# Tuning an antibody Fv against the F subunit of a bacterial vacuolar H+-transporting ATPase

This site posed a problem of mixed chemistry. Lysines and acidic residues lay among methionine, leucine and phenylalanine side chains, across helices and an adjoining loop. A binder had to meet charges of both signs while covering the greasy surface between them, including the lysines' own hydrocarbon stems.

Target sequence: MDFYVIGDEHMVLGFGLVGIPGTIVSSGDQMLDEIKSVIEKNVKIIMVNERIADSVRDKIETMILKMDFPLVIEIPDRNGPLPDRKSLRELLKSSIGFSL

Starting Fv: VH: EVQLQESGPSLVKPSQTLSLTCSVTGDALSGYAISWIRKFPGNKLEYMGYINFIGETGYHPSLKSRISITRDTSKNQYYLQLNSVTTEDTATYYCARGGIIYWGQGTSVTVSS VL: DIVLTQSPATLSVTPGDSVSLSCRASQSIDDFLHWYQQKSHESPRLLIKYASQSVSGIPSRFSGSGSGTDFTLSINSVETEDFGMYFCQQAIKELDTFGGGTKLEIK

Structure prediction before any mutation:
Amino acid sequence: MDFYVIGDEHMVLGFGLVGIPGTIVSSGDQMLDEIKSVIEKNVKIIMVNERIADSVRDKIETMILKMDFPLVIEIPDRNGPLPDRKSLRELLKSSIGFSL
Amino acid sequence: EVQLQESGPSLVKPSQTLSLTCSVTGDALSGYAISWIRKFPGNKLEYMGYINFIGETGYHPSLKSRISITRDTSKNQYYLQLNSVTTEDTATYYCARGGIIYWGQGTSVTVSS
Amino acid sequence: DIVLTQSPATLSVTPGDSVSLSCRASQSIDDFLHWYQQKSHESPRLLIKYASQSVSGIPSRFSGSGSGTDFTLSINSVETEDFGMYFCQQAIKELDTFGGGTKLEIK
């Protein structure tokens, strides 16, 4: 499993349309707990909703600082669920500079 | 299976530089995040610092003036250098990976005249 | 600096006893606390992560609790292989710190 989504309903359902698994959360604390669970699943990239992540960003960064995987990237609300794979690739490039 | 092995001298004289190597084997990956930890006589653990998978480092403030953590990703080797050692640097030195989940066997270093 | 204080320093028990080890932080670390076991002549082994989360391969008799400043590692029905050193470690800061350890020994 290469990708996982943690965010609001629109984000999770949107990425679900292109086959990416995810969990709907409504708070930063719920997001932290879900990241702790997802780390164990050999996931390479976790995409998190930027608005929800904002209150817990420093803790997320500390969790992953000394790990090989996963990378965590924040996805802005204004882009919401992606309508196709071209949009997904473009979001990944703009968020973290990740070269695929 | 990933394995970490520390190597280096077991005895170093005061004021010299301690140089240790952590070799990582059992995986085709390159560019690991590695931490260095030491255990003093009396079972006290000290986190010394890290180098993450993109090569950024962080050091314990009490060691910052004399510690250096570097790497050679082509060899999967990670290096600890501690300058100007004293007898208080006598310890067992460990490297660790994966948010300090996978620990090496440890190497004992004595600093003595 | 965040100081972690472990108590007791030594705990003597008979196999089959249930025990609790304490770790107290000098300031809140939320649930960013890990527990390690180190047996003689071995490297440390992660037992519990984030105060209470189980770790794959660790017997279920090990459990953790707490949040903020007060944390407990519980061992339900100690077995002979459980004797050794136990350390807590905070992970809320970039640079970790460890507690002074509790030695679990046979009575």

Structures and outcomes were computed, not measured, with each mutation's effect inferred from how favorably a model judged the predicted interface. Numbering runs sequentially along each chain. Binder residues are labelled VH or VL, and unlabelled residues are the target's.

At the start, VL lay against the helices, forming salt bridges from VL D30 to K59, VL D31 to K36 and VL K49 to E40. VH faced the loop around D68, and both chains met at K66. Each trial was built on and compared with the reference, the best design up to that point.

## Trial 1: VH G99L + VL D96Q

This pair ranked far lower than the starting design. In CDR-H3, VH G99 had made a backbone-to-backbone hydrogen bond with K66, while VL D96 in CDR-L3 had formed a salt bridge with that lysine. The variant could not be placed reliably on the target. Leucine may have crowded the backbone approach, and glutamine removed a complementary charge, but their effects could not be separated.

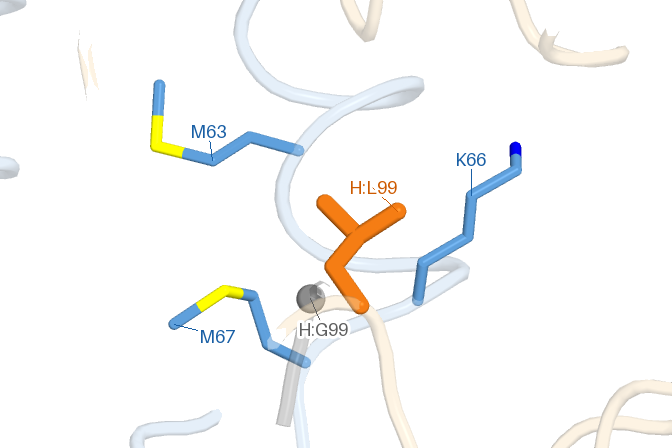
VH G99L near M63, K66 and M67, with the old side chain in gray, the new one in orange and target residues in blue. Here and below, any dashes link polar atoms that lie close in one sampled model; the text goes by what most predictions agree on, which may be fewer bonds.

## Trial 2: VH F53I + VL D30E

The ranking hardly moved, so the reference stayed. VH F53 in CDR-H2 had rested against L71, and the smaller isoleucine lay against D68 instead. In CDR-L1, VL E30 kept the salt bridge to K59 and added some packing against it. Apparently neither the ring nor the exact length of the acid was essential.

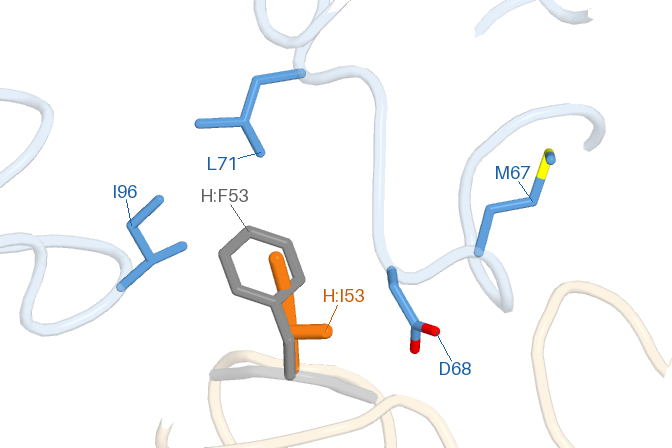
VH F53I near M67, D68 and L71, with the old binder overlaid on the new pose.

## Trial 3: VL D31G + VL D96Q

With these mutations the design ranked much lower. VL D31 in CDR-L1 had paired with K36, although it also sat near the like-charged D33. Glycine removed both the attraction and the possible repulsion, and VL Q96 again withdrew the acid from K66. No dependable bound structure emerged. Sharing VL D96Q with trial 1 made that mutation a suspect, without clearing its partners.

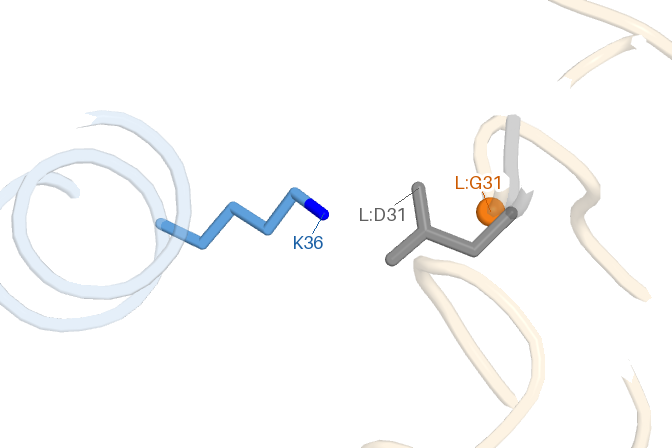
VL D31G near K36, with the variant overlaid on the earlier design's pose.

## Trial 4: VH Y32H + VH G98N

This variant ranked higher and became the reference. VH Y32 in CDR-H1 had only grazed D68, whereas histidine sat against it and formed a hydrogen bond. A compact ring with an NH donor is a plausible match for a carboxylate. In CDR-H3, VH G98 had brushed K66, and asparagine spread that light contact from K66 through F69. VH L29 also gained packing against F69. A closer fit to the loop probably explained the gain, with the credit belonging to the pair.

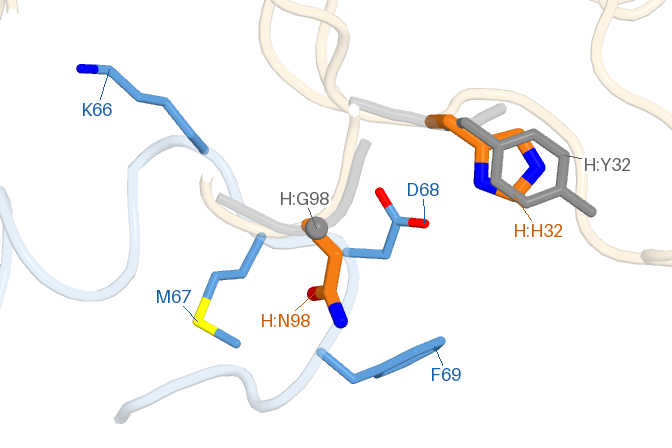
VH G98N + VH Y32H beside K66, M67, D68 and F69.

## Trial 5: VH N52S + VH F53V

These CDR-H2 mutations also ranked higher, and both were carried forward. VH S52 only skimmed L65, as the asparagine had. VH V53 traded the phenylalanine's contact with L71 for one with D68. Smaller side chains may have let the loops settle together more comfortably. However, isoleucine had made the same trade in trial 2 without a gain, so the contacts alone did not explain this result.

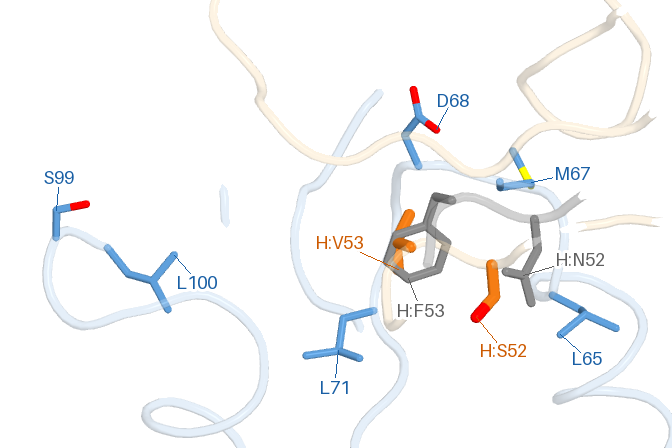
VH F53V + VH N52S near L65, M67, D68 and L71.

## Trial 6: VH G31S + VH V53K

The result was level with the reference, and neither mutation was kept. VH G31 in CDR-H1 had made no consistent contact, and serine just reached D68. VH K53 retained the valine's packing against D68, extended to L71 and hydrogen-bonded to the backbone of M67 and D68. The cost of desolvating and ordering a flexible lysine may have offset those additions.

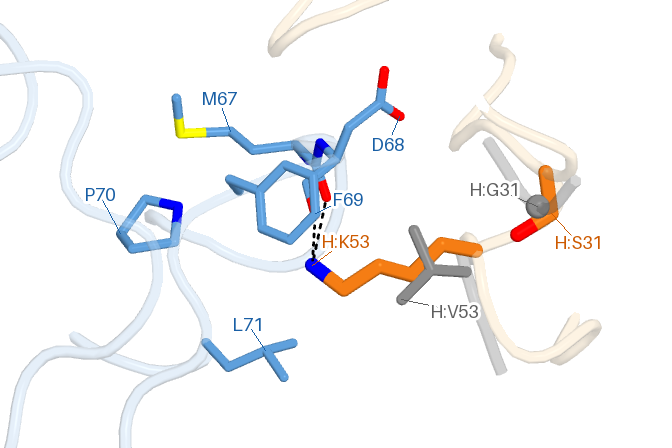
VH V53K + VH G31S beside M67, D68, F69, P70 and L71.

## Trial 7: VL D30Q + VL Y50F

Here the design ranked lower. VL Q30 still lay against K59 but could not form the aspartate's salt bridge. In CDR-L2, VL F50 kept the tyrosine's contact with K36 and added M63, while framework residue VL K49 gained packing against E40. The lost charge pair was a likely cause, since the charge-preserving VL D30E had been tolerated, although the missing tyrosine hydroxyl could also have mattered.

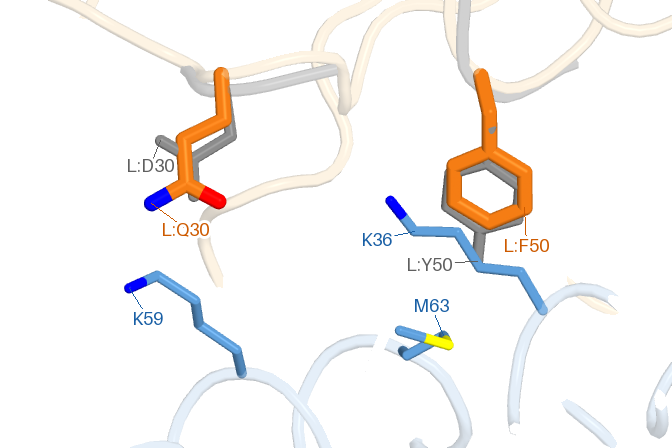
VL Y50F + VL D30Q with K36, K59 and M63.

## Trial 8: VH G99A + VL I92F

This combination ranked about even, leaving the reference in place. VH A99 preserved the glycine's backbone hydrogen bond to K66. In CDR-L3, VL I92 had made only glancing contact with K59 and T62, and phenylalanine settled against K59. Meanwhile, K66 lost its packing with VH Y47 and a backbone hydrogen bond with VH N98, so gains and losses may have cancelled.

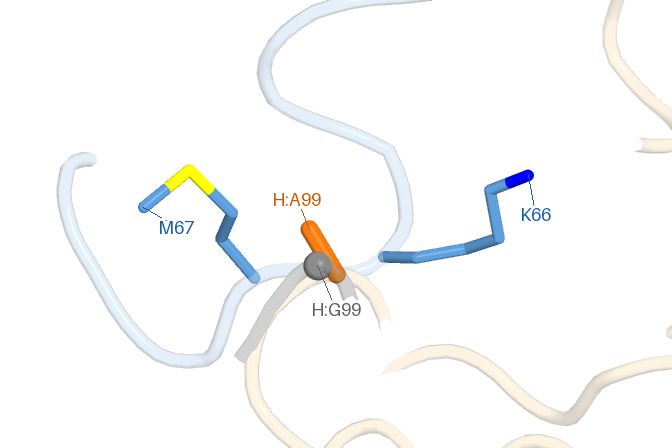
VH G99A next to K66 and M67.

## Trial 9: VL Y50I + VL D96N

The variant ranked far below the reference. VL I50 still contacted K36, though a branched aliphatic group offers a lysine less flat surface than a ring does. VL N96 replaced the salt bridge to K66 with a neutral hydrogen bond. Because asparagine is nearly the same size as aspartate, the result suggested that charge mattered there, though the lost ring may have contributed.

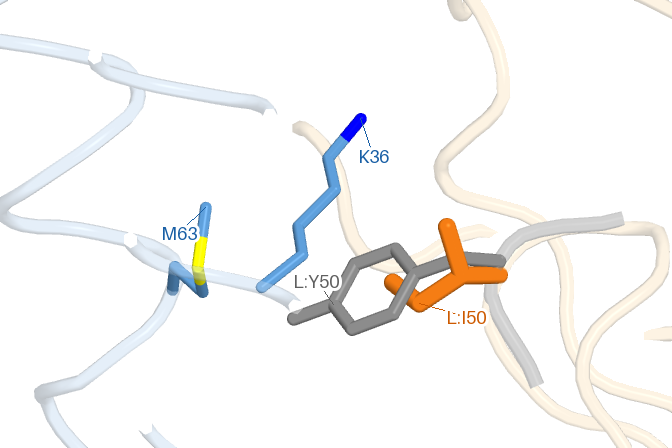
VL Y50I with K36 and M63.

## Trial 10: VH S35T + VL Y50R

These two mutations ranked far lower as well. VH S35 in CDR-H1 had lightly touched K66, and VL Y50 had lain against K36. The modelled complex was too uncertain to assign new contacts. Arginine would bring a positive charge close to K36, and threonine's extra methyl might crowd the space near K66, but either explanation remained an inference.

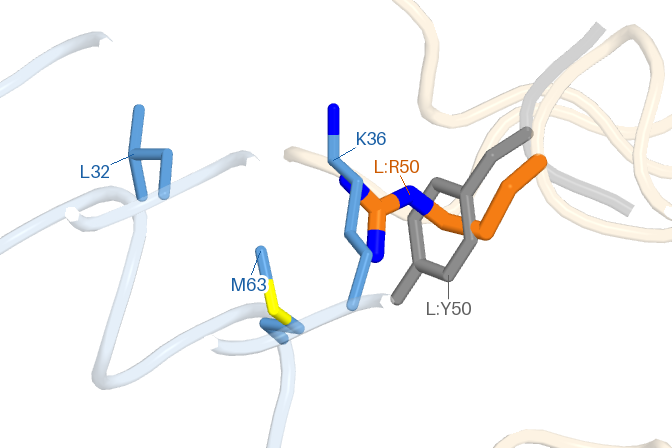
VL Y50R near L32, K36 and M63, with the variant superimposed on the earlier design's pose.

## Trial 11: VH V53K + VL K93E

No real change in rank followed, and the reference stood. VH K53 again added L71 to the valine's contact with D68, this time hydrogen-bonding to the M67 backbone. In CDR-L3, VL E93 stayed at the fringe of T62 and K66, just as the lysine had. Reversing that charge produced no salt bridge, which suggested that an acid needed precise placement to help.

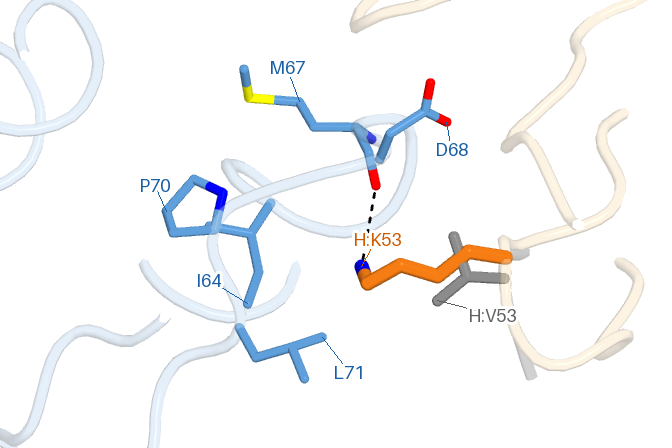
VH V53K among I64, M67, D68, P70 and L71.

## Trial 12: VH I101A + VL Q53M

The pair ranked higher and was adopted as the reference. In CDR-L2, VL Q53 had made only marginal contact with K36 in the preceding reference, whereas methionine packed against it, plausibly suiting the lysine's hydrocarbon stem. VL Y50 also gained contact with M63. VH position 101 in CDR-H3 had no lasting target contact as either residue, so any effect there was probably indirect. The gain came despite losing the salt bridge from VH R97 to D68 and the backbone hydrogen bond from VH N98 to K66.

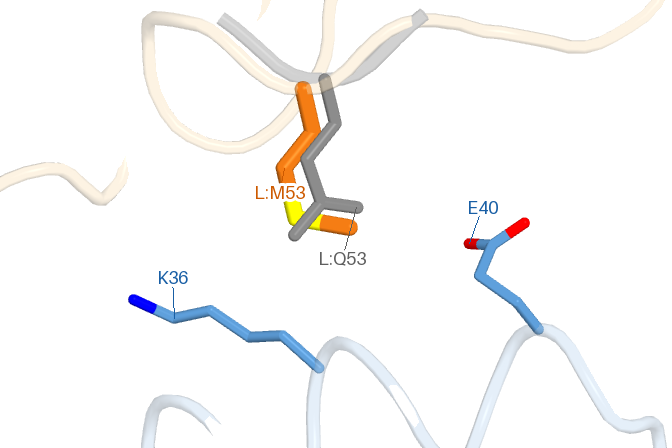
VL Q53M beside K36 and E40.

## Trial 13: VL M53R + VL I92Y

This variant ranked on a par with the reference and was not kept. VL R53 maintained the methionine's packing against K36 and added hydrogen bonds to S37 and the D33 backbone, but VL Y50 lost M63. VL I92 had brushed T62, and tyrosine merely brushed K59 as well. New polar bonds may have balanced the lost packing and the added positive charge near K36.

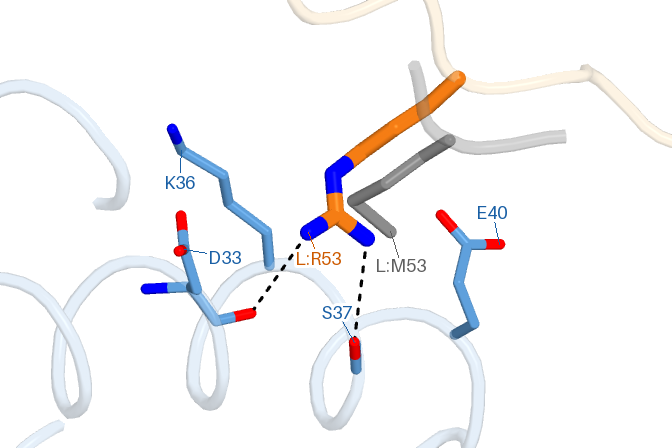
VL M53R with D33, K36, S37 and E40.

## Trial 14: VH G99A + VL L95I

Again the rank was essentially unchanged, and the reference was retained. Alanine kept the backbone hydrogen bond from VH position 99 to K66, as in trial 8, so there seemed to be room for a methyl group. Neither leucine nor isoleucine at VL position 95 in CDR-L3 engaged the target consistently.

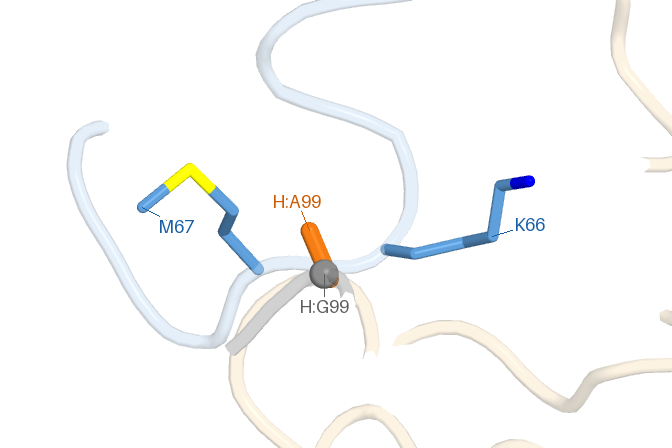
VH G99A alongside K66 and M67.

## Trial 15: VH S35R + VH Y50K

The design ranked much lower with these mutations. VH S35 had sat at the edge of K66, and VH Y50 in CDR-H2 had covered both L65 and K66. The prediction gave no trustworthy binding arrangement. Two long cations around a target lysine would be expected to repel and crowd it, and the aromatic cover was gone too.

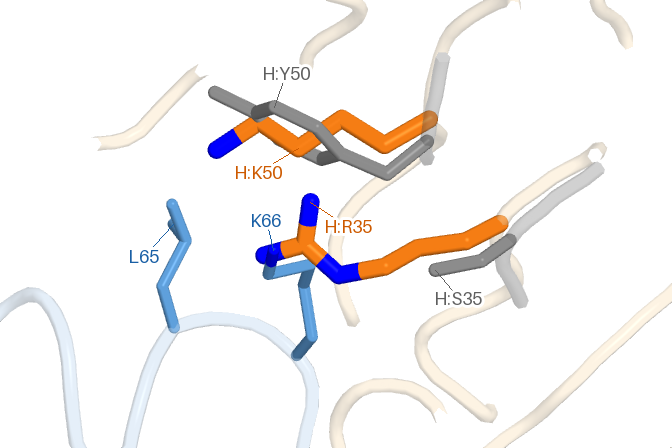
VH Y50K + VH S35R near L65 and K66, with the variant overlaid on the earlier design's pose.

## Trial 16: VH Y50D + VL D96E

This pair ranked far lower. VH D50 contacted K66 and formed a new salt bridge with it, but lost the tyrosine's packing against L65. VL E96 kept the bridge that aspartate had made. Charge pairing alone was evidently not enough. Lost hydrophobic cover, repulsion between the two acids or a poorer fit of the longer glutamate could each have contributed.

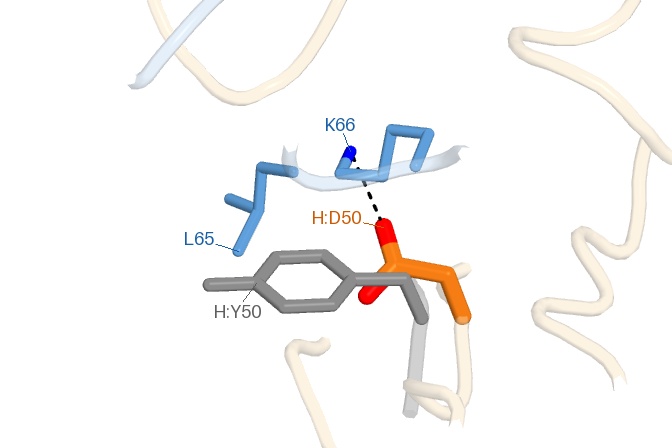
VH Y50D beside L65 and K66.

## The resulting design

The best design was the reference from trial 12, carrying VH Y32H + N52S + F53V + G98N + I101A and VL Q53M. It ranked far higher than the start and had a confidently predicted interface, although whether it binds remained unknown.

Final Fv: VH: EVQLQESGPSLVKPSQTLSLTCSVTGDALSGHAISWIRKFPGNKLEYMGYISVIGETGYHPSLKSRISITRDTSKNQYYLQLNSVTTEDTATYYCARNGIAYWGQGTSVTVSS VL: DIVLTQSPATLSVTPGDSVSLSCRASQSIDDFLHWYQQKSHESPRLLIKYASMSVSGIPSRFSGSGSGTDFTLSINSVETEDFGMYFCQQAIKELDTFGGGTKLEIK

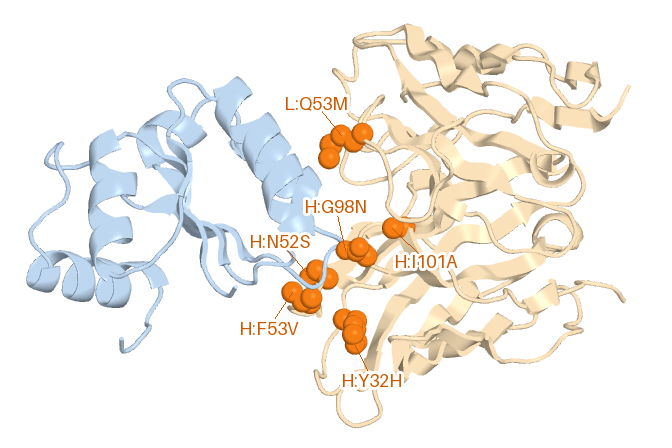
The whole final complex, with the target in pale blue, the binder in pale orange and side chains that differ from the start as orange spheres.

## What this target wants from a binder

The predictions favored a close-fitting pocket for K66: aspartate at VL 96, the aromatic VH Y50 covering K66 and L65, and glycine or alanine at VH 99 to keep the backbone hydrogen bond. VL E94 and VH A33 also lined this region but were never varied.

Along the loop, the favored design placed the hydrogen-bonding VH H32 and the compact VH V53 against D68, accompanied by VH S52 and VH N98, with VH L29 against F69. On the helices, it kept acids at VL 30 and VL 31 for K59 and K36. VL Y50 and VL M53 supplied packing against K36, while the untested VL F32 covered K59 and M63, and VL K49 paired with E40.

The predictions disfavored variants that neutralized those acids or altered VL D96, replaced either chain's Y50 with a nonaromatic residue, or put bulk or positive charge beside K66. Extra hydrogen bonds at the rim brought no clear gain. Since every trial combined two mutations, these preferences were patterns across variants, not proven single-residue effects.